The target is a response regulator from Hyphomicrobiales, possibly just one domain of the protein.

Target sequence: MKRILVVEDEPLIAMEVESILEDGGHVVVGVARDADAAFAMAEREKPDAATMDIDLARKTSGLDAAERLYRRLGVRSVFVSSRIDARVIAAAADFEPLGFVSKPPWKTELLAALRKLE

Starting minibinder sequence: SALERLLYLLTERNPRARALFEEFRKKEQNYRSTVDFIKYLLNNVDLDPRTRRRFRRLLGYVKVMAYRRGQYSAEEDSDEYVDIFLRWISQ

This is the structural model for those sequences.
Amino acid sequence: MKRILVVEDEPLIAMEVESILEDGGHVVVGVARDADAAFAMAEREKPDAATMDIDLARKTSGLDAAERLYRRLGVRSVFVSSRIDARVIAAAADFEPLGFVSKPPWKTELLAALRKLE
Amino acid sequence: SALERLLYLLTERNPRARALFEEFRKKEQNYRSTVDFIKYLLNNVDLDPRTRRRFRRLLGYVKVMAYRRGQYSAEEDSDEYVDIFLRWISQ
């Protein structure tokens, strides 16, 4: 069981990710729609990890949020993206990513990435 | 679609709900028919509390979407879950 922050602007995807995480035995401590909300929630809730939608309003915004969580709070992220390619992987490399999951988020992929926290 | 995937996920553990979902997905779908489907499940299927909570939250979302497309009016239903969802999307 880990405490997870979900960072996702699309309500249906956020509900889907929440459901997957809860079914995997995790606790969702919050759902943030942007980088500032994500940081504020992480600072307050001190999650073990985050799921991070790179495709928020802007790709830089999601990567920027993950960088802040990692460098400021030590919170690592599982990145969720509509496309996972070398540019996405390279952009996130310095933030100790737990993994990369394509949209739509498959239960097995998402939960497997979080096992790195064990 | 994301909505269809979520409905599939939420009906996974209840055989009656899954059977009703499979019949629902055979028909033409829009936000209004999805509202009707979720309301039917909530009123007629013995869902565990977690699944029931998830469907109530989803119902709020789908009502707002149906309302925005002119497929639904606030007069037809309680606005409790709509208010909760609207607060979430506004902050």
């Amino acid at each position: 069981m880990k405490r997870i922050l979900v960072v996702e602007d699309e309500p249906l995807i956020a509900m889907e990710v929440e459901s997957i995480l809860e079914d995997g035995g995790h606790v969702v401590v919050g759902v943030a729609r942007d980088a500032d909300a994500a940081f504020a929630m992480a600072e307050r809730e001190k999650p073990d990890a985050a799921t991070m939608d790179i495709d928020l309003a802007r790709k830089t915004s999601g990567l920027d949020a993950a960088e802040r969580l990692y460098r400021r709070l030590g919170v690592r992220s599982v990145f969720v993206s509509s496309r996972i390619d070398a540019r996405v992987i390279a952009a996130a490399a310095d933030f100790e990513p737990l993994g990369f999951v394509s949209k739509p988020p498959w239960k097995t992929e998402l939960l497997a990435a979080l096992r790195k926290l064990e | 679609s994301a909505l269809e995937r979520l409905l599939y996920l939420l009906t996974e553990r209840n055989p009656r709900a899954r059977a009703l979902f499979e019949e629902f997905r055979k028909k033409e779908q829009n936000y209004r028919s999805t509202v009707d489907f979720i309301k039917y499940l909530l009123n007629n299927v013995d869902l565990d509390p977690r699944t029931r909570r998830r469907f109530r939250r989803l119902l709020g979302y789908v009502k707002v979407m149906a309302y925005r497309r002119g497929q639904y009016s606030a007069e037809e239903d309680s606005d409790e879950y709509v208010d909760i969802f609207l607060r979430w999307i506004s902050q």

All structures and outcomes here come from prediction, not from experiment.

## Mutant 1

What happens with phenylalanine in place of the binder's Arg5, tyrosine in place of Arg54 and tyrosine in place of Trp88? On the target, Arg5 forms a salt bridge with Glu16, Arg54 pairs with Glu22 and Asp23, and Trp88 rests against Pro11, Val31 and Arg33.

Prediction: Affinity is expected to fall sharply, and no reliable binding pose emerges. Aromatic rings cannot replace the arginines' positive charges, which may explain part of the loss.

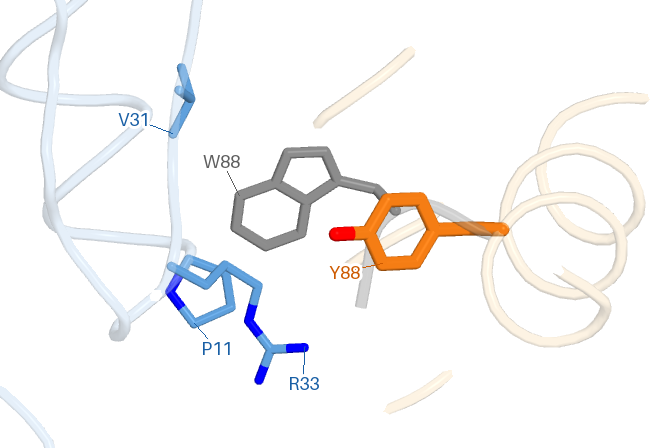
Tyrosine (orange) in place of Trp88 (gray), laid onto the parent's pose near the target's Pro11, Val31 and Arg33 (blue). Here and below, any dashes link polar atoms that lie close in one sampled model; the text counts only contacts that most of the models share.

## Mutant 2

How does the binder fare with alanine in place of Leu6, valine in place of Leu10 and methionine in place of Ile89? Leu6 lies against the target's Met15 and Glu16, Leu10 grazes Ser19, and Ile89 makes a backbone hydrogen bond to Arg33.

Prediction: This mutant comes out far behind, with its placement uncertain. Shortening the leucines plausibly removes hydrophobic packing along helix 1.

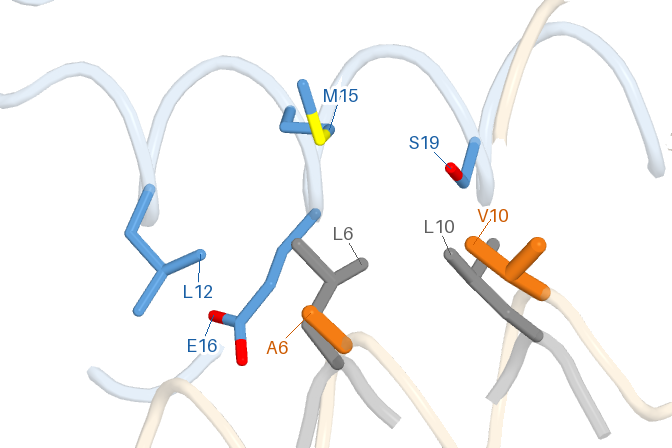
Alanine and valine in place of Leu6 and Leu10, with the target's Leu12, Met15, Glu16 and Ser19.

## Mutant 3

What about valine in place of Leu3, valine in place of Glu12 and lysine in place of Arg54? Leu3 touches the target's Leu12, Glu12 pairs with its Lys107, and Arg54 reaches Ser19, Glu22 and Asp23.

Prediction: The swaps are predicted to impair binding severely, leaving no dependable pose. Lysine keeps the charge but lacks arginine's broad hydrogen-bonding head, though either valine could also be responsible.

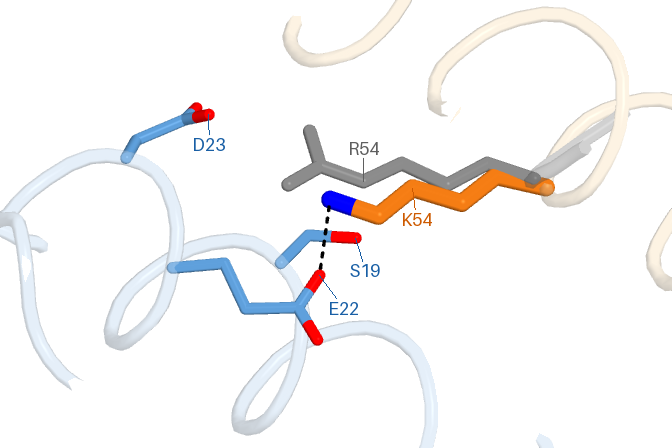
Lysine in place of Arg54, with the target's Ser19, Glu22 and Asp23.

## Mutant 4

What follows from tryptophan in place of Glu12, histidine in place of Arg54, tryptophan in place of Leu58 and glutamate in place of Ile89? In order, the old residues meet the target at Lys107, the Glu22 and Asp23 pair, Met15 and Arg33.

Prediction: Computed affinity drops steeply, and the complex has no trustworthy arrangement. Histidine is mostly uncharged, and tryptophan may be too bulky for the space Leu58 fills.

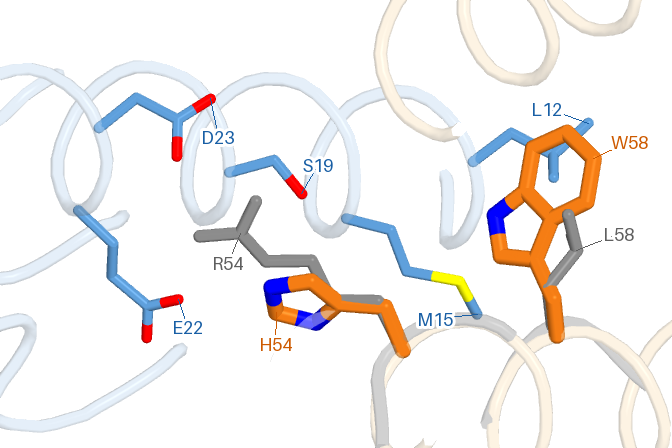
Histidine and tryptophan in place of Arg54 and Leu58, on the parent's pose near the target's Met15, Glu22 and Asp23.

## Mutant 5

What is the effect of serine in place of Arg5, threonine in place of Glu12 and serine in place of Arg53? These form salt bridges with the target's Glu16, Lys107 and Glu22, respectively.

Prediction: The mutant comes out behind. Ser5 only brushes the target's Glu16 and Pro104, while Thr12 and Ser53 make no lasting contact. The binder's Phe85 and Trp88 also lose packing, suggesting that the salt bridges help seat the wider interface.

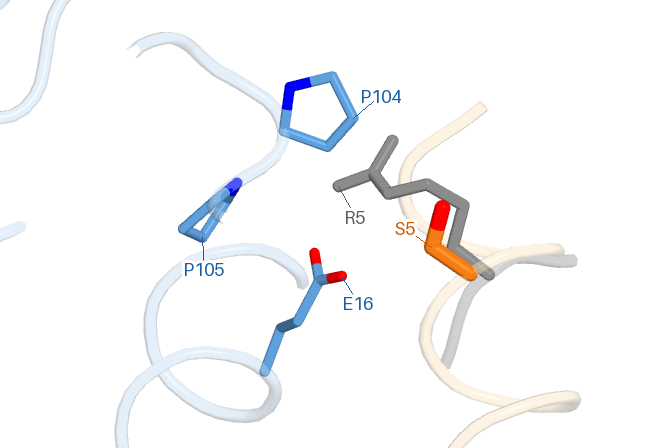
Serine in place of Arg5, with the target's Glu16, Pro104 and Pro105.

## Mutant 6

What comes of lysine in place of Arg13, alanine in place of Arg25 and tyrosine in place of Phe85? Arg13, in a loop, grazes the target's Asp23, Arg25 has no stable contact, and Phe85 leans on its Met15.

Prediction: Expected affinity rises, and this becomes the parent sequence. Lys13 forms a salt bridge with the target's Asp23 and Tyr85 stays against Met15, although Ile89 loses its hydrogen bond to Arg33. The new charge pair may help, but no swap is tested alone.

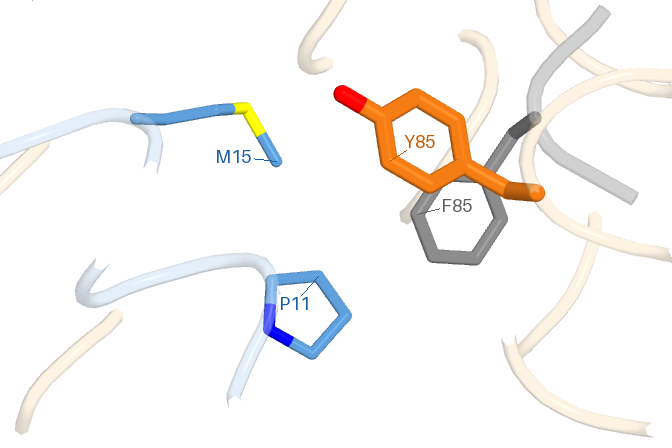
Tyrosine in place of Phe85, with the target's Pro11 and Met15.

## Mutant 7

How do isoleucine in place of Leu3, asparagine in place of Arg53 and leucine in place of Tyr85 compare? The old side chains contact the target's Leu12, Glu22 and Met15, respectively.

Prediction: A large loss of affinity is expected. Ile3 still reaches the target's Leu12, but Asn53 and Leu85 fall out of contact, perhaps because they are shorter. The binder's Arg50 also loses a salt bridge to Asp23, and its Lys13 ends up near the target's like-charged Lys107.

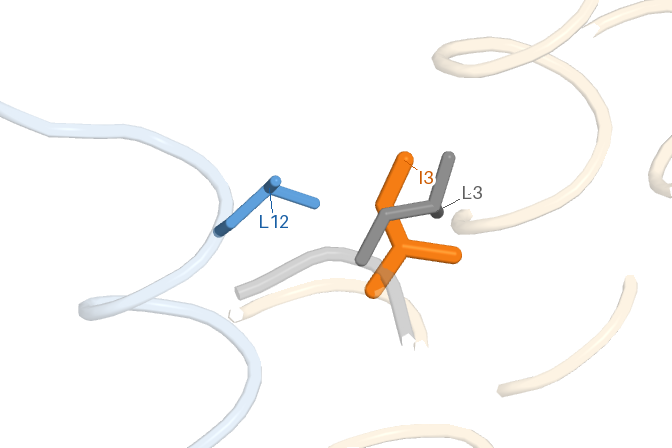
Isoleucine in place of Leu3, with the target's Leu12.

## Mutant 8

What happens with glutamate in place of Leu3, arginine in place of Lys13 and phenylalanine in place of Tyr85? Leu3 sits on the target's Leu12, Lys13 pairs with Asp23, and Tyr85 touches Met15.

Prediction: It lands far behind the parent sequence. Phe85 touches the target's Pro11 and Met15, but Arg13 lacks the salt bridge, and the binder's Glu12 approaches the similarly negative Asp23. Since two swaps merely restore starting residues, suspicion falls on Glu3, which puts a charge against the target's hydrophobic Leu12.

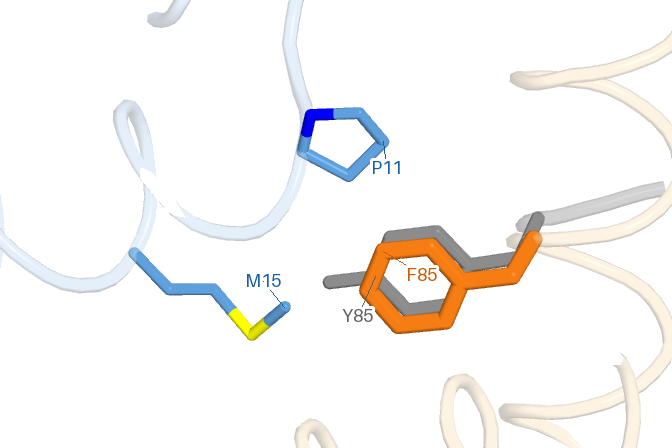
Phenylalanine in place of Tyr85, with the target's Pro11 and Met15.

## Mutant 9

What about aspartate in place of Pro49 and lysine in place of Arg57, both on helix 4? Pro49 has no regular target contact, while Arg57 pairs with the target's Glu18.

Prediction: The pair is predicted to improve binding and joins the parent sequence. Lys57 keeps the salt bridge and adds packing against the target's Met15, presumably through its hydrocarbon stem. Asp49 makes no steady contact, but could contribute by stabilizing the start of the helix.

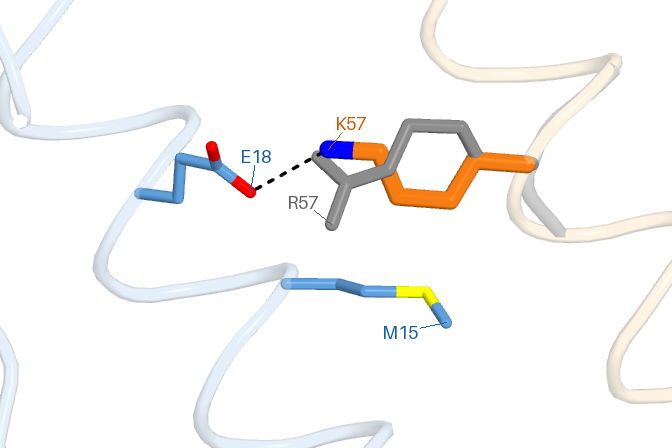
Lysine in place of Arg57, with the target's Met15 and Glu18.

## Mutant 10

How does the binder respond to arginine in place of Tyr8 and phenylalanine in place of Tyr61? Tyr8 has no lasting target contact, whereas Tyr61 covers the target's Pro11, Leu12 and Met15.

Prediction: Modelled affinity falls a long way, and no pose is convincing. The contacts do not explain this, since phenylalanine retains the ring and position 8 is not holding the target.

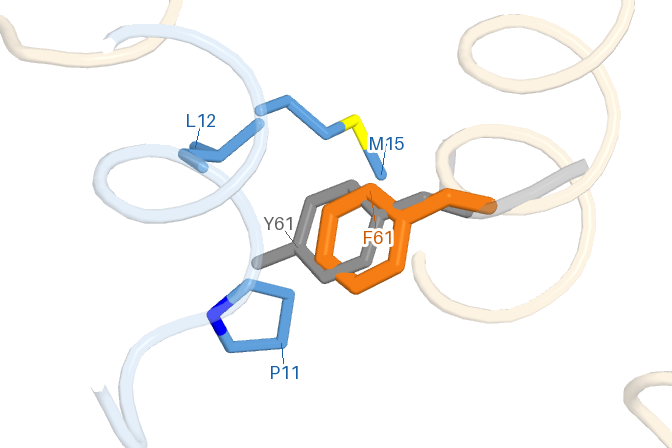
Phenylalanine in place of Tyr61, on the parent's pose near the target's Pro11, Leu12 and Met15.

## Mutant 11

What results from histidine in place of Gln29, phenylalanine in place of Tyr61, alanine in place of Arg69 and aspartate in place of Ser78? Only Tyr61 steadily touches the target, at Pro11, Leu12 and Met15.

Prediction: This combination comes out ahead, and all four swaps enter the parent sequence. Phe61 keeps the same nonpolar partners, Ile89 gains packing on the target's Pro11, and the other new residues stay out of contact. The credit cannot be divided, but tolerance of Phe61 here points toward Arg8 as the trouble in mutant 10.

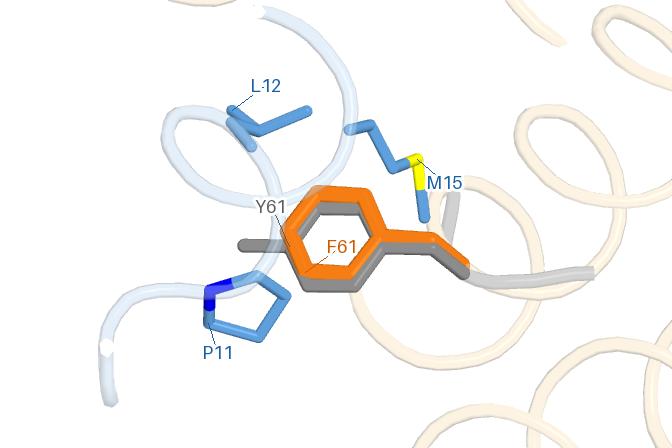
Phenylalanine in place of Tyr61, with the target's Pro11, Leu12 and Met15.

## Mutant 12

What do leucine in place of Phe55, aspartate in place of Tyr81 and arginine in place of Leu86 do? None of the old residues touches the target consistently.

Prediction: Expected affinity is essentially unchanged, and the parent sequence stays. The new side chains also remain off the interface, which probably explains the lack of effect.

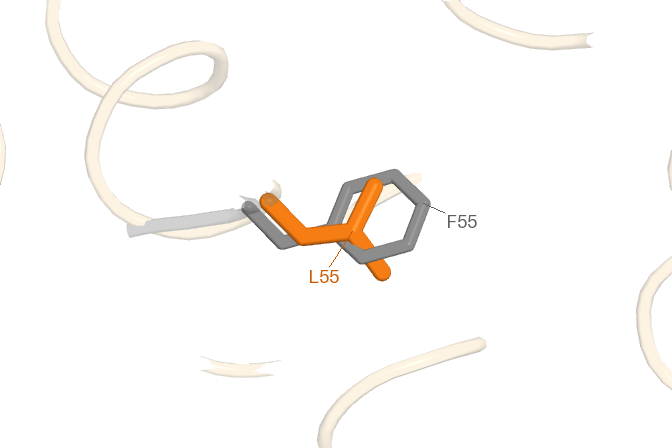
Leucine in place of Phe55, with no target residue close enough to draw.

## Mutant 13

What about glutamine in place of Arg5 and aspartate in place of Glu12? Arg5 pairs with the target's Glu16 and touches Pro104, while Glu12 no longer has a steady partner.

Prediction: These swaps are predicted to impair binding greatly. Gln5 still touches Pro104 but loses the salt bridge, and Asp12 has no stable contact. The missing positive charge is the likelier cause.

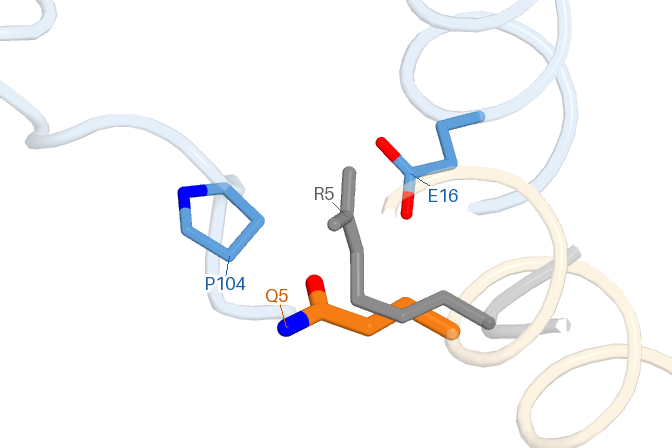
Glutamine in place of Arg5, with the target's Glu16 and Pro104.

## Mutant 14

How does a mutant fare with valine in place of Arg5, glutamine in place of Arg53 and leucine in place of Ile89? The arginines pair with the target's Glu16 and Glu22, and Ile89 rests on its Pro11 and Arg33.

Prediction: It trails far behind, without a credible pose. Removing charges that face an acidic helix probably matters more than exchanging similar hydrophobic residues.

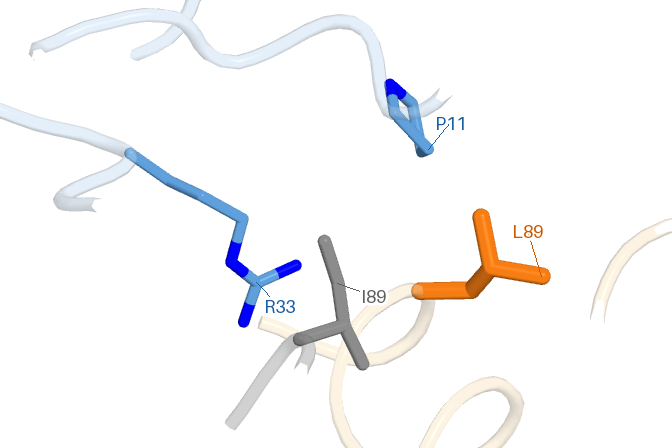
Leucine in place of Ile89, on the parent's pose near the target's Pro11 and Arg33.

## Mutant 15

What happens with asparagine in place of Asp36, histidine in place of Arg54 and tyrosine in place of Trp88? Asp36 is off the interface, and Arg54 bridges to the target's Glu22 and Asp23. Trp88 now contacts the target's Pro11, Ala14, Met15 and Val31 and hydrogen-bonds to Glu18.

Prediction: Computed affinity falls substantially. His54 hydrogen-bonds to Glu22 but forms no salt bridge. Tyr88 keeps the Glu18 bond and adds others to Met15 and Arg33, yet loses Pro11 and Ala14. The new hydrogen bonds apparently cannot make up for lost charge pairing and packing.

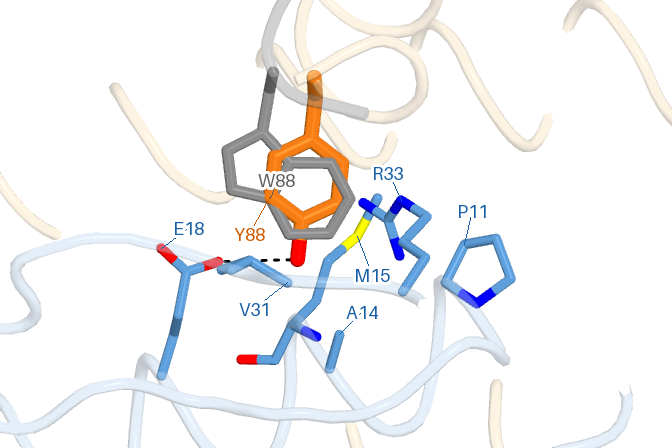
Tyrosine in place of Trp88, with the target's Pro11, Ala14, Met15, Glu18, Val31 and Arg33.

## Mutant 16

What follows from glutamate in place of Arg54 and methionine in place of Gln91? Arg54 faces the target's Glu22 and Asp23, while the terminal Gln91 skims its Gly30, Val31 and Met41.

Prediction: A severe loss of binding is expected, with no well-defined pose. Glutamate at position 54 likely turns attraction into repulsion.

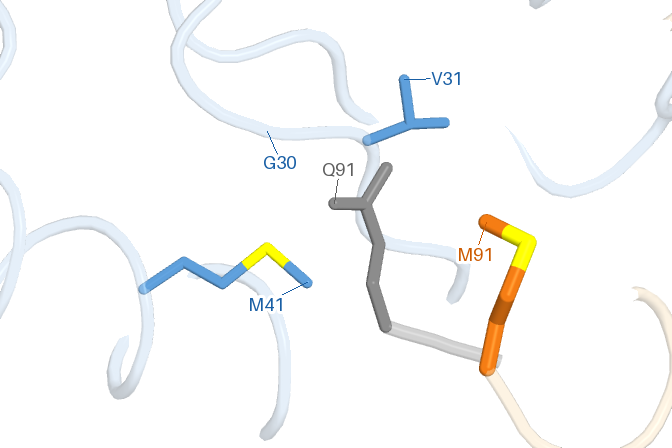
Methionine in place of Gln91, on the parent's pose near the target's Gly30, Val31 and Met41.

## Mutant 17

What about histidine in place of Leu6, tyrosine in place of Arg54 and tyrosine in place of Trp88? On the target, Leu6 meets Met15 and Glu16, Arg54 pairs with Glu22 and Asp23, and Trp88 spans the patch around Pro11 and Val31.

Prediction: The mutant finishes far behind and cannot be placed reliably. Lost charge, a smaller ring and a polar side chain beside the target's Met15 could all contribute.

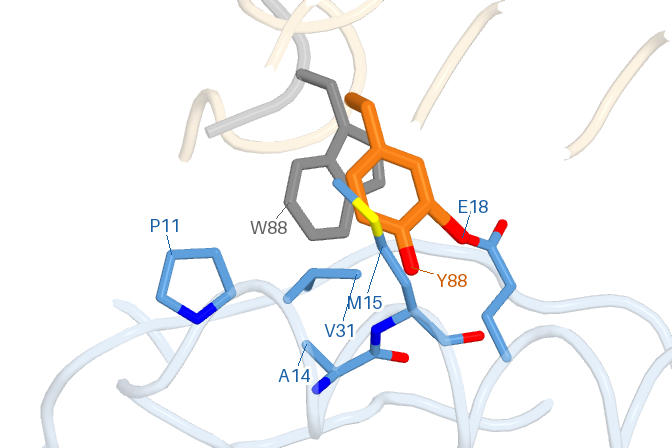
Tyrosine in place of Trp88, with the target's Pro11, Ala14, Met15, Glu18 and Val31.

## Mutant 18

What comes of valine in place of Ala2, methionine in place of Arg5, isoleucine in place of Leu6 and isoleucine in place of Phe61? Ala2 touches the target's Leu12, Arg5 pairs with Glu16, Leu6 meets Met15 and Glu16, and Phe61 covers Pro11, Leu12 and Met15.

Prediction: Modelled affinity drops heavily, and the binder shifts position. Ile61 keeps its partners and Met5 lies against the target's Leu12, Met15 and Glu16, but the salt bridge is gone. The binder's Leu3, Ile6 and Tyr85 lose their packing, while Tyr8, Leu9 and Met65 gain contacts. Branching close to the backbone at positions 2 and 6 may disturb how helix 1 sits.

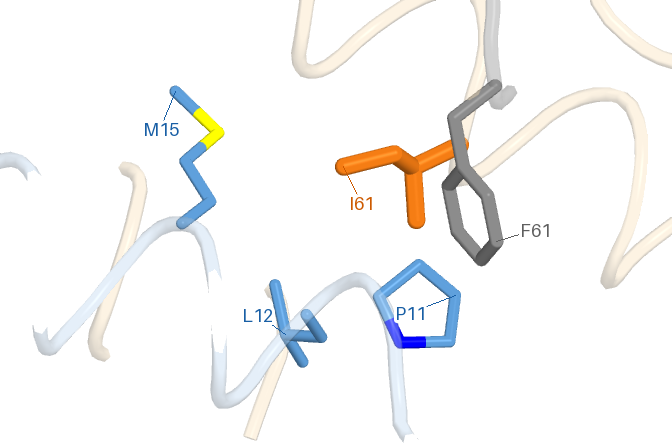
Isoleucine in place of Phe61, with the target's Pro11, Leu12 and Met15.

## What the predictions favor

The best design overall is mutant 11, which also carries the swaps from mutants 6 and 9. It comes out far ahead of the start in the prediction, with a confidently modelled interface.

Final sequence: SALERLLYLLTEKNPRARALFEEFAKKEHNYRSTVDFIKYLLNNVDLDDRTRRRFRKLLGFVKVMAYRAGQYSAEEDDDEYVDIYLRWISQ

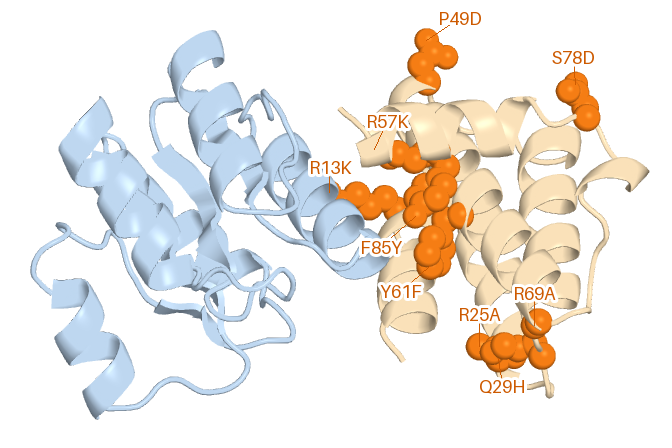
The final complex, with the target pale blue, the binder pale orange and side chains that differ from the start as orange spheres.

The predictions favor hydrophobic cover over the target's Pro11, Leu12 and Met15. The binder supplies it with a small Ala2, leucines at 3, 6 and 58, aromatic rings at 61 and 85, and Ile89. Trp88 extends that cover to the target's Ala14 and Val31 while hydrogen-bonding to Glu18.

Beside this patch, the target's acidic residues call for long, positive side chains: Arg5 for Glu16, Lys57 for Glu18, and Arg50, Arg53 and Arg54 for Glu22 and Asp23. Every mutant that replaces Arg5, Arg53 or Arg54 comes out behind, though always with other swaps present. The predictions argue against removing or reversing those charges, shrinking Trp88, or putting charged or polar side chains at positions 3 and 6.